# Mutating a minibinder against a bacterial helix-hairpin-helix domain-containing protein

Target, a helix-hairpin-helix domain-containing protein: MSTKFRNLKNDLNDLEREVGGVDENSSSGSVTSGKTANYILLFAFLATLLFYTGTRISNFSFGLGDRFENVVNSMNQASPELLDGMGEWLVEMGYPEMTHEELQAWRDKGVTATKTSEFRDIGYTDITLEEVSMLDQAGVSTTFARYMNELGYELSIQDLLDLENAGVKAYFTSRMLDLGYTREQLTKETLIRLRKSNVTEDLAAQLKEERGALPTIEELIRYRISNQ

Starting binder: SYMKKFLLDRIKYIQNLVEIVENGPATPVVIAYADEKINQVRKDLQEELSDTKDPTDRRRIKKLLEILSKLYKLYLKRFMGQ

Predicted structure:
């Protein structure tokens, strides 16, 4: 058991060094320590409220039934123990106490305590379970919301839905900023126009290179219209 | 760069999950939290992999998915008696 955990830790450390390089300024040590302590405190707090373990695997199988590993991908019904944990966690965040039937109905709509907690951690502290469901059904991940926030965007729930429906990705936005566009140029509306016009970050980079200057947003859109 | 930030963020996320699965108390809440978090990060990695073209970045995301698969087996063994 301990040897296998050691191997995983070594693999993660090796990958971290490979990605960060040996001269990378370190956010790694400090962030890792703080995060671990926070999770342990959270778990101790929740542990006083919840009890059971035995049927949680079936609920997890939703996420692991893909092409990398075959797992049981069958049941939509969460165990009573998972529903107890979900309910208590939601109450701790300020949501109403709910029956198992009500909690399962939320799960069927794509709502988990984890997802709700993660949107709240980004700053959506008034998010409703209806809004978590809408975001999930639209395909808005908490990673997308967090990265857009870290790029300096202050987005409403509707803004997140609009961006996702248009196919705007955080990596597209980040790459456009890296090329030299400003956040004031790359408003939500402009990002949506760029994606609906099939402008890619690679096209913007190509035209910047060819022209020796950063093309205007209108030049990018015109290029796509003219060269479709 | 975006991909460097994404990978480092996910590596730290999974490092924390390894600690929770190895050293966390065997309570229902810890088991639920680890279950949901492992599933969430696996889904995030799979979605990013489908959008990633650079072979080195694809290899790194696939390595993280392999680590998660092994972590989930250890999770089952420790908390579910498998």
């Amino acid at each position: 058991m301990s040897t296998k955990f050691r191997n995983l830790k070594n693999d993660l450390n090796d990958l971290e060094r490979e990605v960060g390089g040996v001269d990378e300024n370190s956010s790694s040590g400090s962030v890792t320590s703080g995060k671990t302590a926070n999770y342990i405190l959270l778990f101790a707090f929740l542990a006083t409220l919840l009890f059971y373990t035995g049927t949680r695997i079936s609920n997890f199988s939703f996420g692991l039934g893909d092409r990398f590993e075959n797992v049981v991908n069958s049941m939509n019904q969460a165990s009573p123990e998972l529903l107890d944990g979900m309910g208590e966690w939601l109450v701790e965040m300020g949501y109403p106490e709910m029956t198992h039937e009500e909690l399962q109905a939320w799960r069927d709509k794509g709502v988990t305590a984890t997802k709700t907690s993660e949107f709240r951690d980004i700053g959506y502290t008034d998010i409703t379970l209806e809004e978590v469901s809408m975001l999930d059904q639209a395909g808005v991940s908490t990673t997308f919301a967090r990265y857009m926030n870290e790029l300096g965007y202050e987005l409403s729930i509707q803004d997140l839905l609009d961006l996702e429906n248009a196919g705007v990705k955080a990596y597209f936005t980040s790459r456009m900023l890296d090329l030299g566009y400003t956040r004031e140029q790359l408003t939500k509306e402009t990002l949506i126009r760029l994606r609906k016009s099939n402008v890619t970050e690679d096209l913007a980079a190509q035209l910047k290179e060819e022209r020796g200057a950063l093309p205007t947003i209108e030049e990018l859109i015109r290029y796509r219209i003219s060269n479709q | 760069s975006y991909m460097k930030k994404f990978l480092l963020d996910r590596i730290k996320y999974i490092q924390n999950l390894v600690e929770i699965v190895e050293n966390g108390p065997a309570t229902p809440v810890v088991i639920a939290y680890a279950d949901e978090k492992i599933n969430q990060v696996r889904k995030d990695l799979q979605e990013e992999l489908s959008d990633t073209k650079d072979p080195t970045d694809r290899r790194r995301i696939k390595k993280l998915l392999e680590i998660l698969s092994k972590l989930y087996k250890l999770y089952l063994k420790r908390f579910m008696g498998q």

All structures and outcomes described here come from computation, not from measurement.

## F to G at position 6, E to Q at position 19

The starting design is the first reference. In its first helix, F6 rests against target Y147 and E19 forms a salt bridge with target K9. The mutant scores far below the reference and cannot be placed reliably on the target. Lost aromatic packing, glycine's poor helix propensity and the missing charge could all contribute.

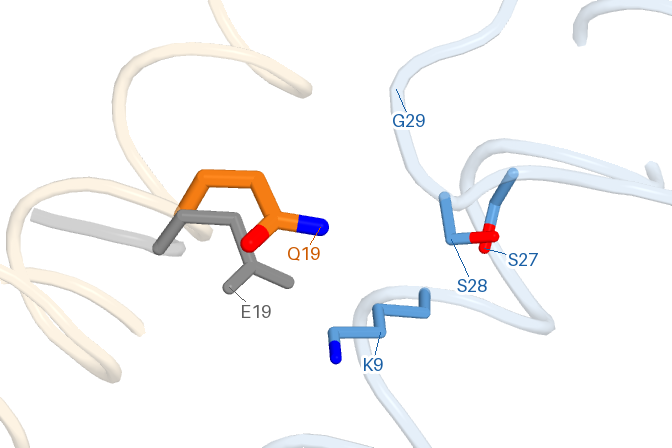
E to Q at position 19, with the old side chain gray, the new one orange, and target K9, S27, S28 and G29 blue. Throughout, dashed lines are the polar contacts of just the one model drawn; the description keeps to bonds found in a majority of the models.

## N to S at position 16, E to Y at position 19

Binder N16, also in helix 1, grazes target Y39, while E19 pairs with target K9. Predicted affinity falls. The binder shifts, S16 brushes target N38, and Y19 finds no lasting partner. The lost salt bridge is one possible cause.

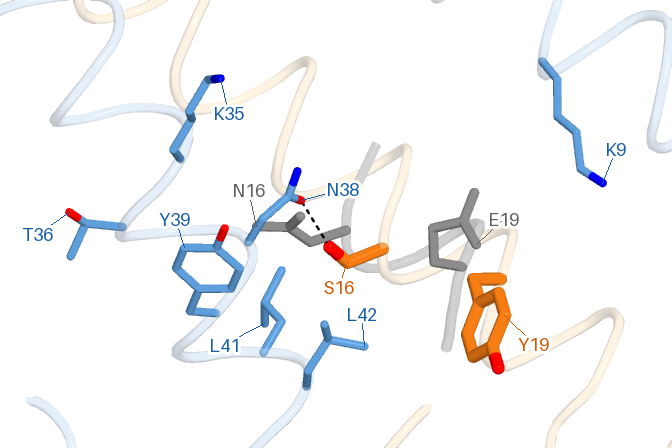
N to S at position 16 and E to Y at position 19, near target K9, N38 and Y39.

## P to S at position 28, R to K at position 60

Binder P28 in helix 2 skims target T53 and R56. In helix 3, R60 lies against target L15, E18 and V19, pairing with E18. The mutant is predicted to bind more weakly. In a shifted pose, S28 meets target D84, and K60 keeps the packing without the salt bridge. Lysine may be a poor substitute for arginine's broad charged group, although losing proline could also matter.

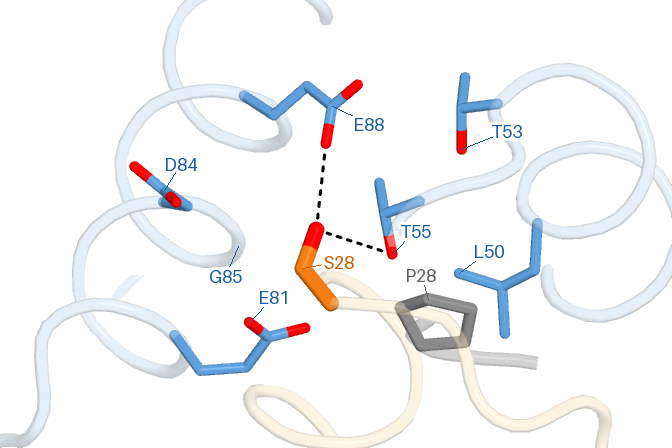
P to S at position 28, near target T53 and D84.

## E to M at position 36

Binder E36, in helix 2, forms a salt bridge with target R107 and hydrogen-bonds to the side chain and backbone of target T114. Methionine is predicted to be highly deleterious. It makes no stable contact and the binder moves, probably because a thioether cannot reproduce the carboxylate's polar network.

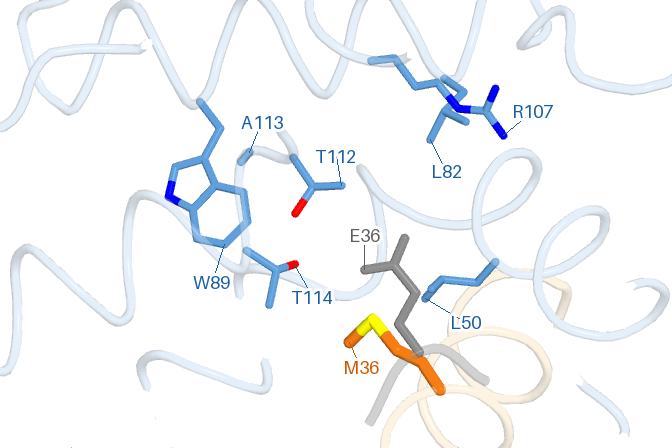
E to M at position 36, near target R107 and T114.

## K to L at position 5

Binder K5, in helix 1, lies along target Y147 and pairs with target E150. With leucine, predicted affinity falls steeply. The pose changes and L5 holds neither partner, suggesting that this site needs lysine's reach and charge.

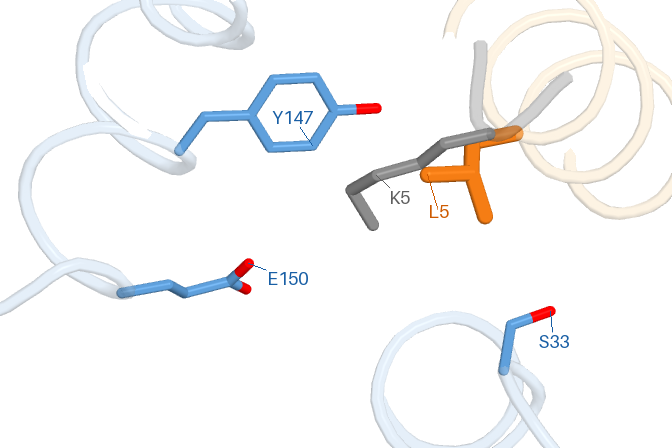
K to L at position 5, near target Y147 and E150.

## L to K at position 7, E to Q at position 22

In helix 1, binder L7 touches target V19, while E22 touches target F5 and pairs with target K9. The mutations are predicted to be neutral and are not kept. The binder shifts and K7 only grazes V19, but Q22 retains the F5 contact and hydrogen-bonds to K9, which may compensate for the salt bridge.

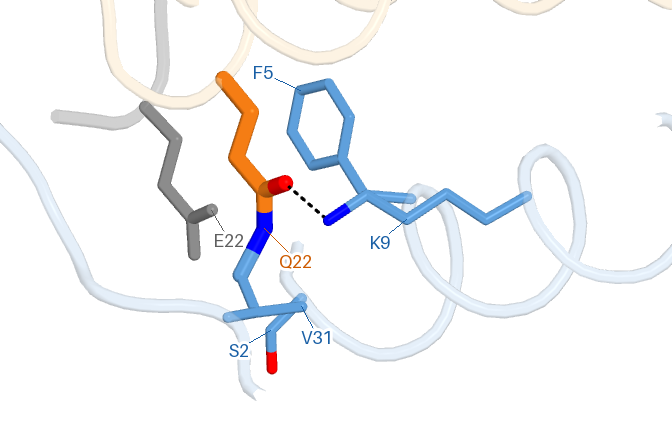
E to Q at position 22, near target F5 and K9.

## Y to H at position 33, E to Q at position 36

Binder Y33, in helix 2, contacts target F43 and W89, and E36 engages target R107 and T114. This mutant scores far below the reference. In an altered pose, H33 merely brushes W89, and Q36 skims target T112 and T114. Glutamine preserves glutamate's shape, so charge may be important, though the smaller ring at position 33 could share the blame.

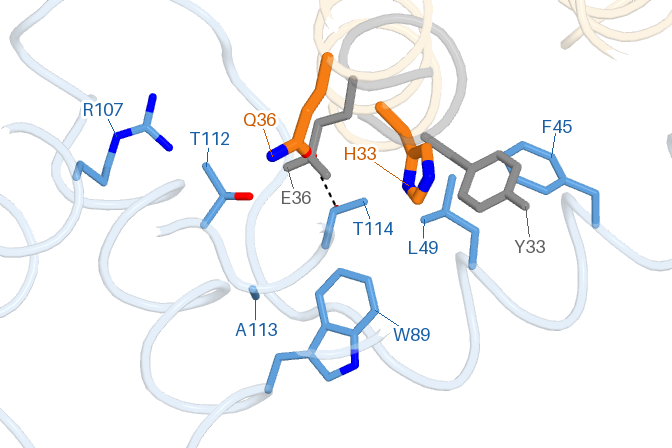
Y to H at position 33 and E to Q at position 36, near target W89, R107 and T114.

## L to P at position 65

Binder L65, in helix 3, has no persistent target contact. Proline is predicted to be severely damaging. It makes no contact either, yet the pose shifts and binder K63 loses its salt bridge with target D11. Lacking a backbone amide hydrogen, proline probably distorts the helix.

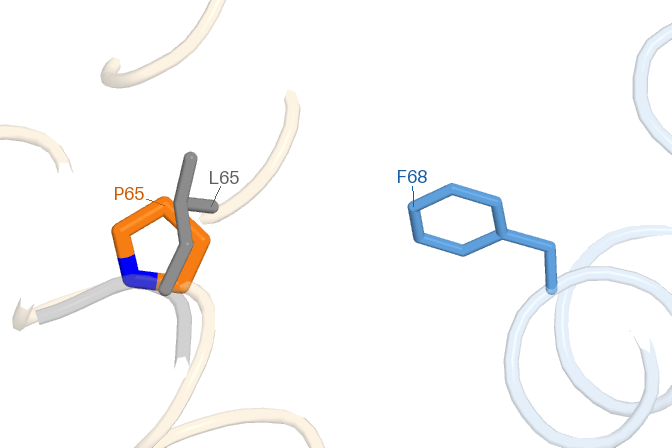
L to P at position 65, with target F68.

## N to S at position 16

Binder N16, which lightly touches target Y39, now changes alone. The mutant scores below the reference. S16 settles against target F43 as the binder shifts, so the contacts offer no clear explanation. Serine may therefore also account for some of the earlier loss alongside Y19.

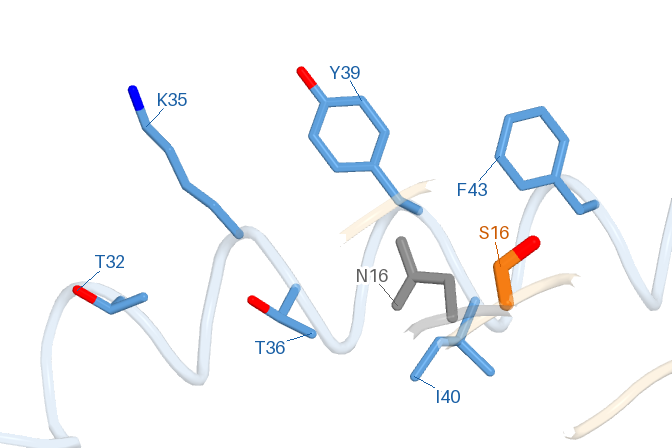
N to S at position 16, near target Y39 and F43.

## E to L at position 36

Leucine replaces the binder carboxylate that links target R107 and T114. The mutant is predicted to bind much more weakly. The binder is displaced and L36 has no steady partner. As with methionine, a nonpolar side chain appears unsuited to this polar site.

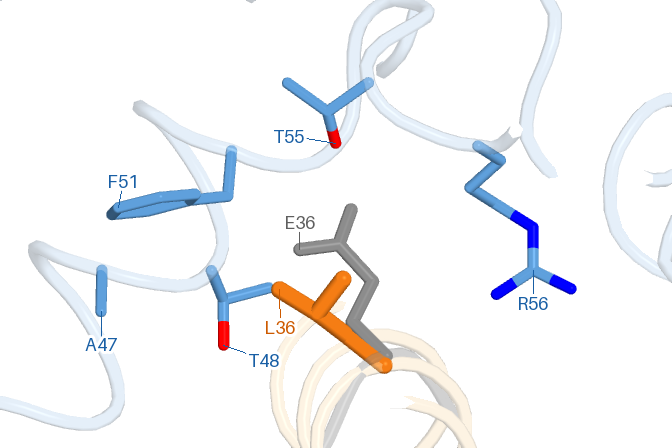
E to L at position 36, with the old binder overlaid on the new pose, near target F51, T55 and R56.

## I to T at position 11, Y to H at position 72

Binder I11, in helix 1, sits against target L15 and E16, while Y72 in helix 3 grazes target F60. Predicted affinity rises, and this mutant becomes the reference. T11 contacts target L12, and H72 has no stable partner. In the shifted pose, binder I20, P25 and P28 reach target L46, L50 and I57, respectively. The smaller side chains may allow better seating, but neither can be credited alone.

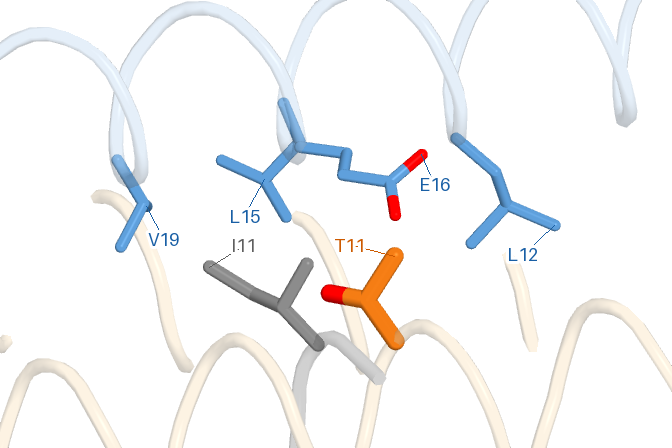
I to T at position 11, near target L12, L15 and E16.

## S to A at position 1, L to E at position 8

The binder's terminal S1 has no lasting contact, whereas L8 in helix 1 covers target E16 and V19. The pair is predicted to be strongly deleterious. A1 brushes target D178, and E8 retains only V19. Repulsion from target E16 is a plausible cause.

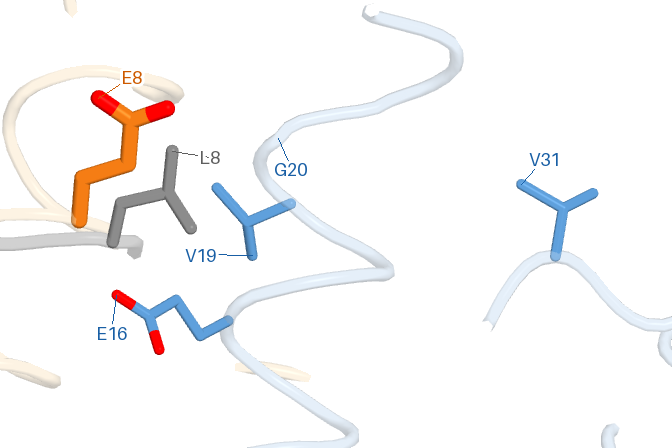
L to E at position 8, near target E16 and V19.

## D to K at position 35, E to H at position 36

In helix 2, binder D35 touches target L82, and E36 engages target R107 and the T112 to T114 stretch. Predicted affinity falls sharply. The binder moves, and neither new residue holds a contact. Losing E36 could suffice, given the single mutations there, though the neighboring charge reversal may add to the cost.

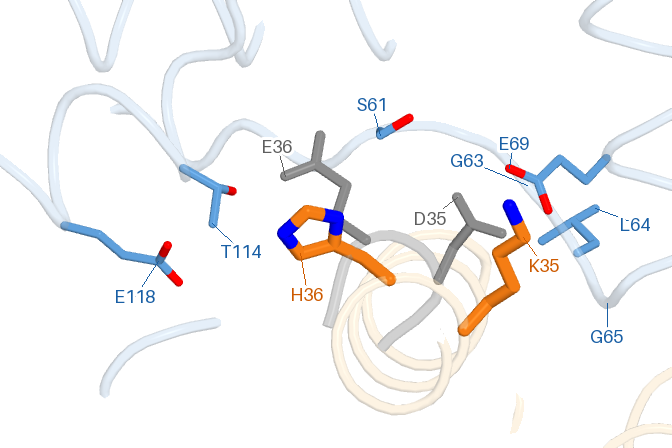
D to K at position 35 and E to H at position 36, with target E69, T114 and E118.

## Q to A at position 40, M to K at position 80

Binder Q40 in helix 2 hydrogen-bonds to target E118, and M80 in helix 3 leans on target L82. The mutant scores far below the reference. Both contacts vanish, presumably because alanine's side chain cannot hydrogen-bond and lysine suits a nonpolar partner less well. Their separate costs are unknown.

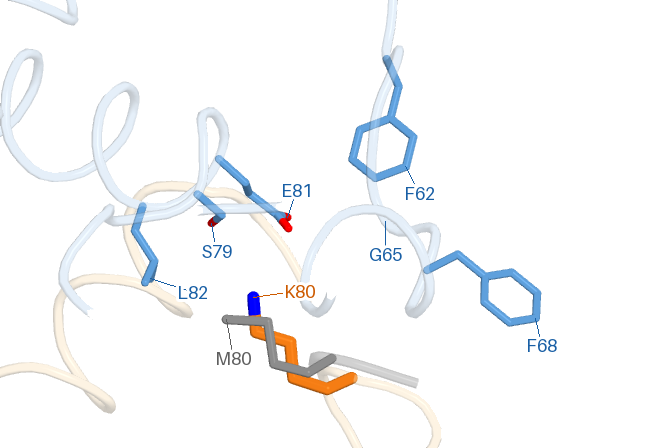
M to K at position 80, near target E81 and L82.

## R to K at position 10

Binder R10, in helix 1, lies close to another positive charge, target R146. Lysine is predicted to be beneficial and joins T11 and H72 in the reference. K10 remains near R146 but gains a hydrogen bond to target T143. That bond, perhaps permitted by the smaller charged group, may explain the gain.

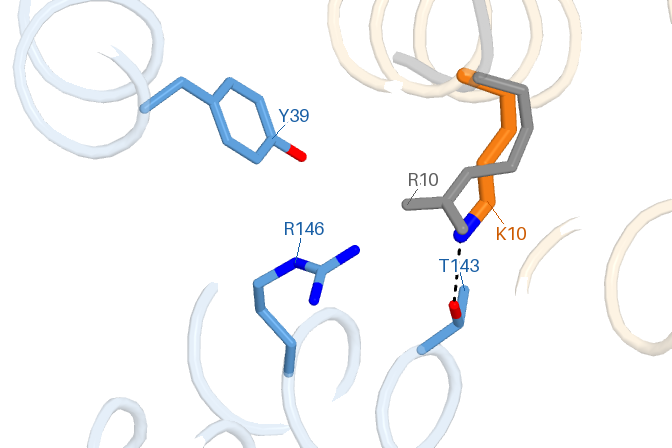
R to K at position 10, near target T143 and R146.

## I to L at position 14, I to N at position 67

Binder I14 in helix 1 contacts target L12, and I67 in helix 3 contacts target D11 and L12. The mutations are predicted to be tolerated, without gain, so the reference stands. L14 keeps its partner, while N67 meets target L8. Contacts gained and lost elsewhere may roughly balance.

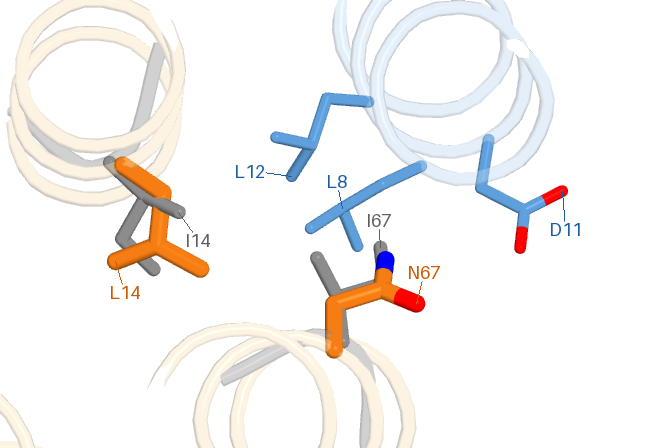
I to L at position 14 and I to N at position 67, near target L8, D11 and L12.

## V to N at position 29

Binder V29, in helix 2, rests on target E88. Asparagine brings a large fall in predicted affinity. N29 only skims target G85 and E88, and binder Q40 loses its hydrogen bonds to target E118 and T142 as the pose changes. Valine's compact packing may help seat this helix.

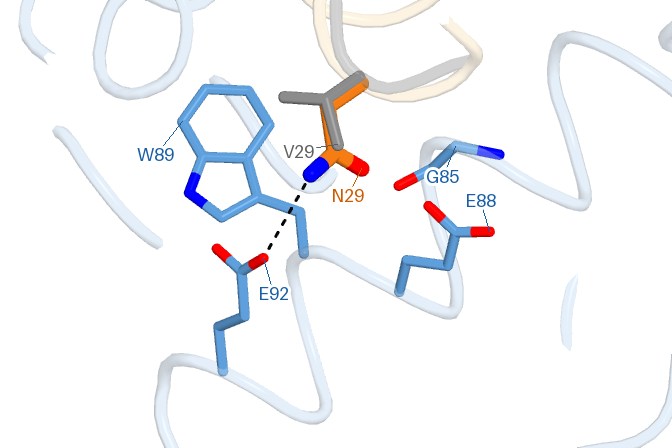
V to N at position 29, with the old binder overlaid on the new pose, near target G85 and E88.

## Y to R at position 13, Q to I at position 15

In helix 1, binder Y13 hydrogen-bonds to target E118, while Q15 touches target L12 and hydrogen-bonds to target N13 and E16. The mutant is predicted to bind far more weakly. R13 forms a salt bridge with E118 but approaches target R146, and I15 keeps only the packing. Repulsion and lost hydrogen bonds may outweigh the new ion pair.

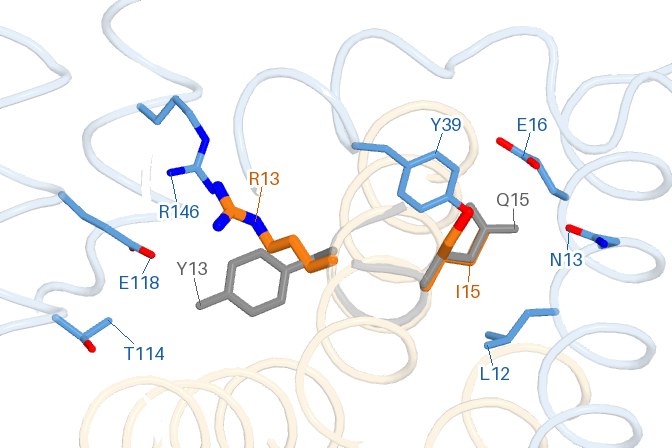
Y to R at position 13 and Q to I at position 15, near target N13, E16, E118 and R146.

## What the target wants from a binder

The best design overall scores far above the start and carries R to K at position 10, I to T at position 11 and Y to H at position 72.

Final binder: SYMKKFLLDKTKYIQNLVEIVENGPATPVVIAYADEKINQVRKDLQEELSDTKDPTDRRRIKKLLEILSKLHKLYLKRFMGQ

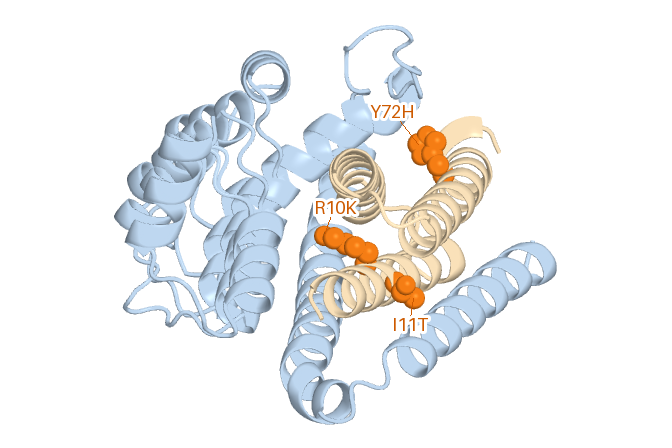
The final complex, with the target pale blue, the binder pale orange and the mutated side chains as orange spheres.

The predictions most consistently favor glutamate at binder position 36, facing target R107, A113 and T114. Every mutant that replaces it fares far worse. Single mutations also support lysine at position 5 beside target E150, lysine over arginine at position 10 beside target T143, nonpolar valine at position 29 against target E88, and asparagine over serine at position 16.

Paired mutations give less certain guidance. They favor threonine at binder position 11 together with histidine at 72, aromatic rings at 6 and 33 against target Y147 and W89, leucine at 8 against target V19, neutral hydrogen-bonding groups at 13, 15 and 40, and arginine at 60 opposite target E18. Binder positions 7, 14, 22 and 67 accept the substitutions tried.

The predictions argue against proline within helix 3 and, more tentatively, against glycine in helix 1, an acid beside target E16 or an additional positive charge near target R146.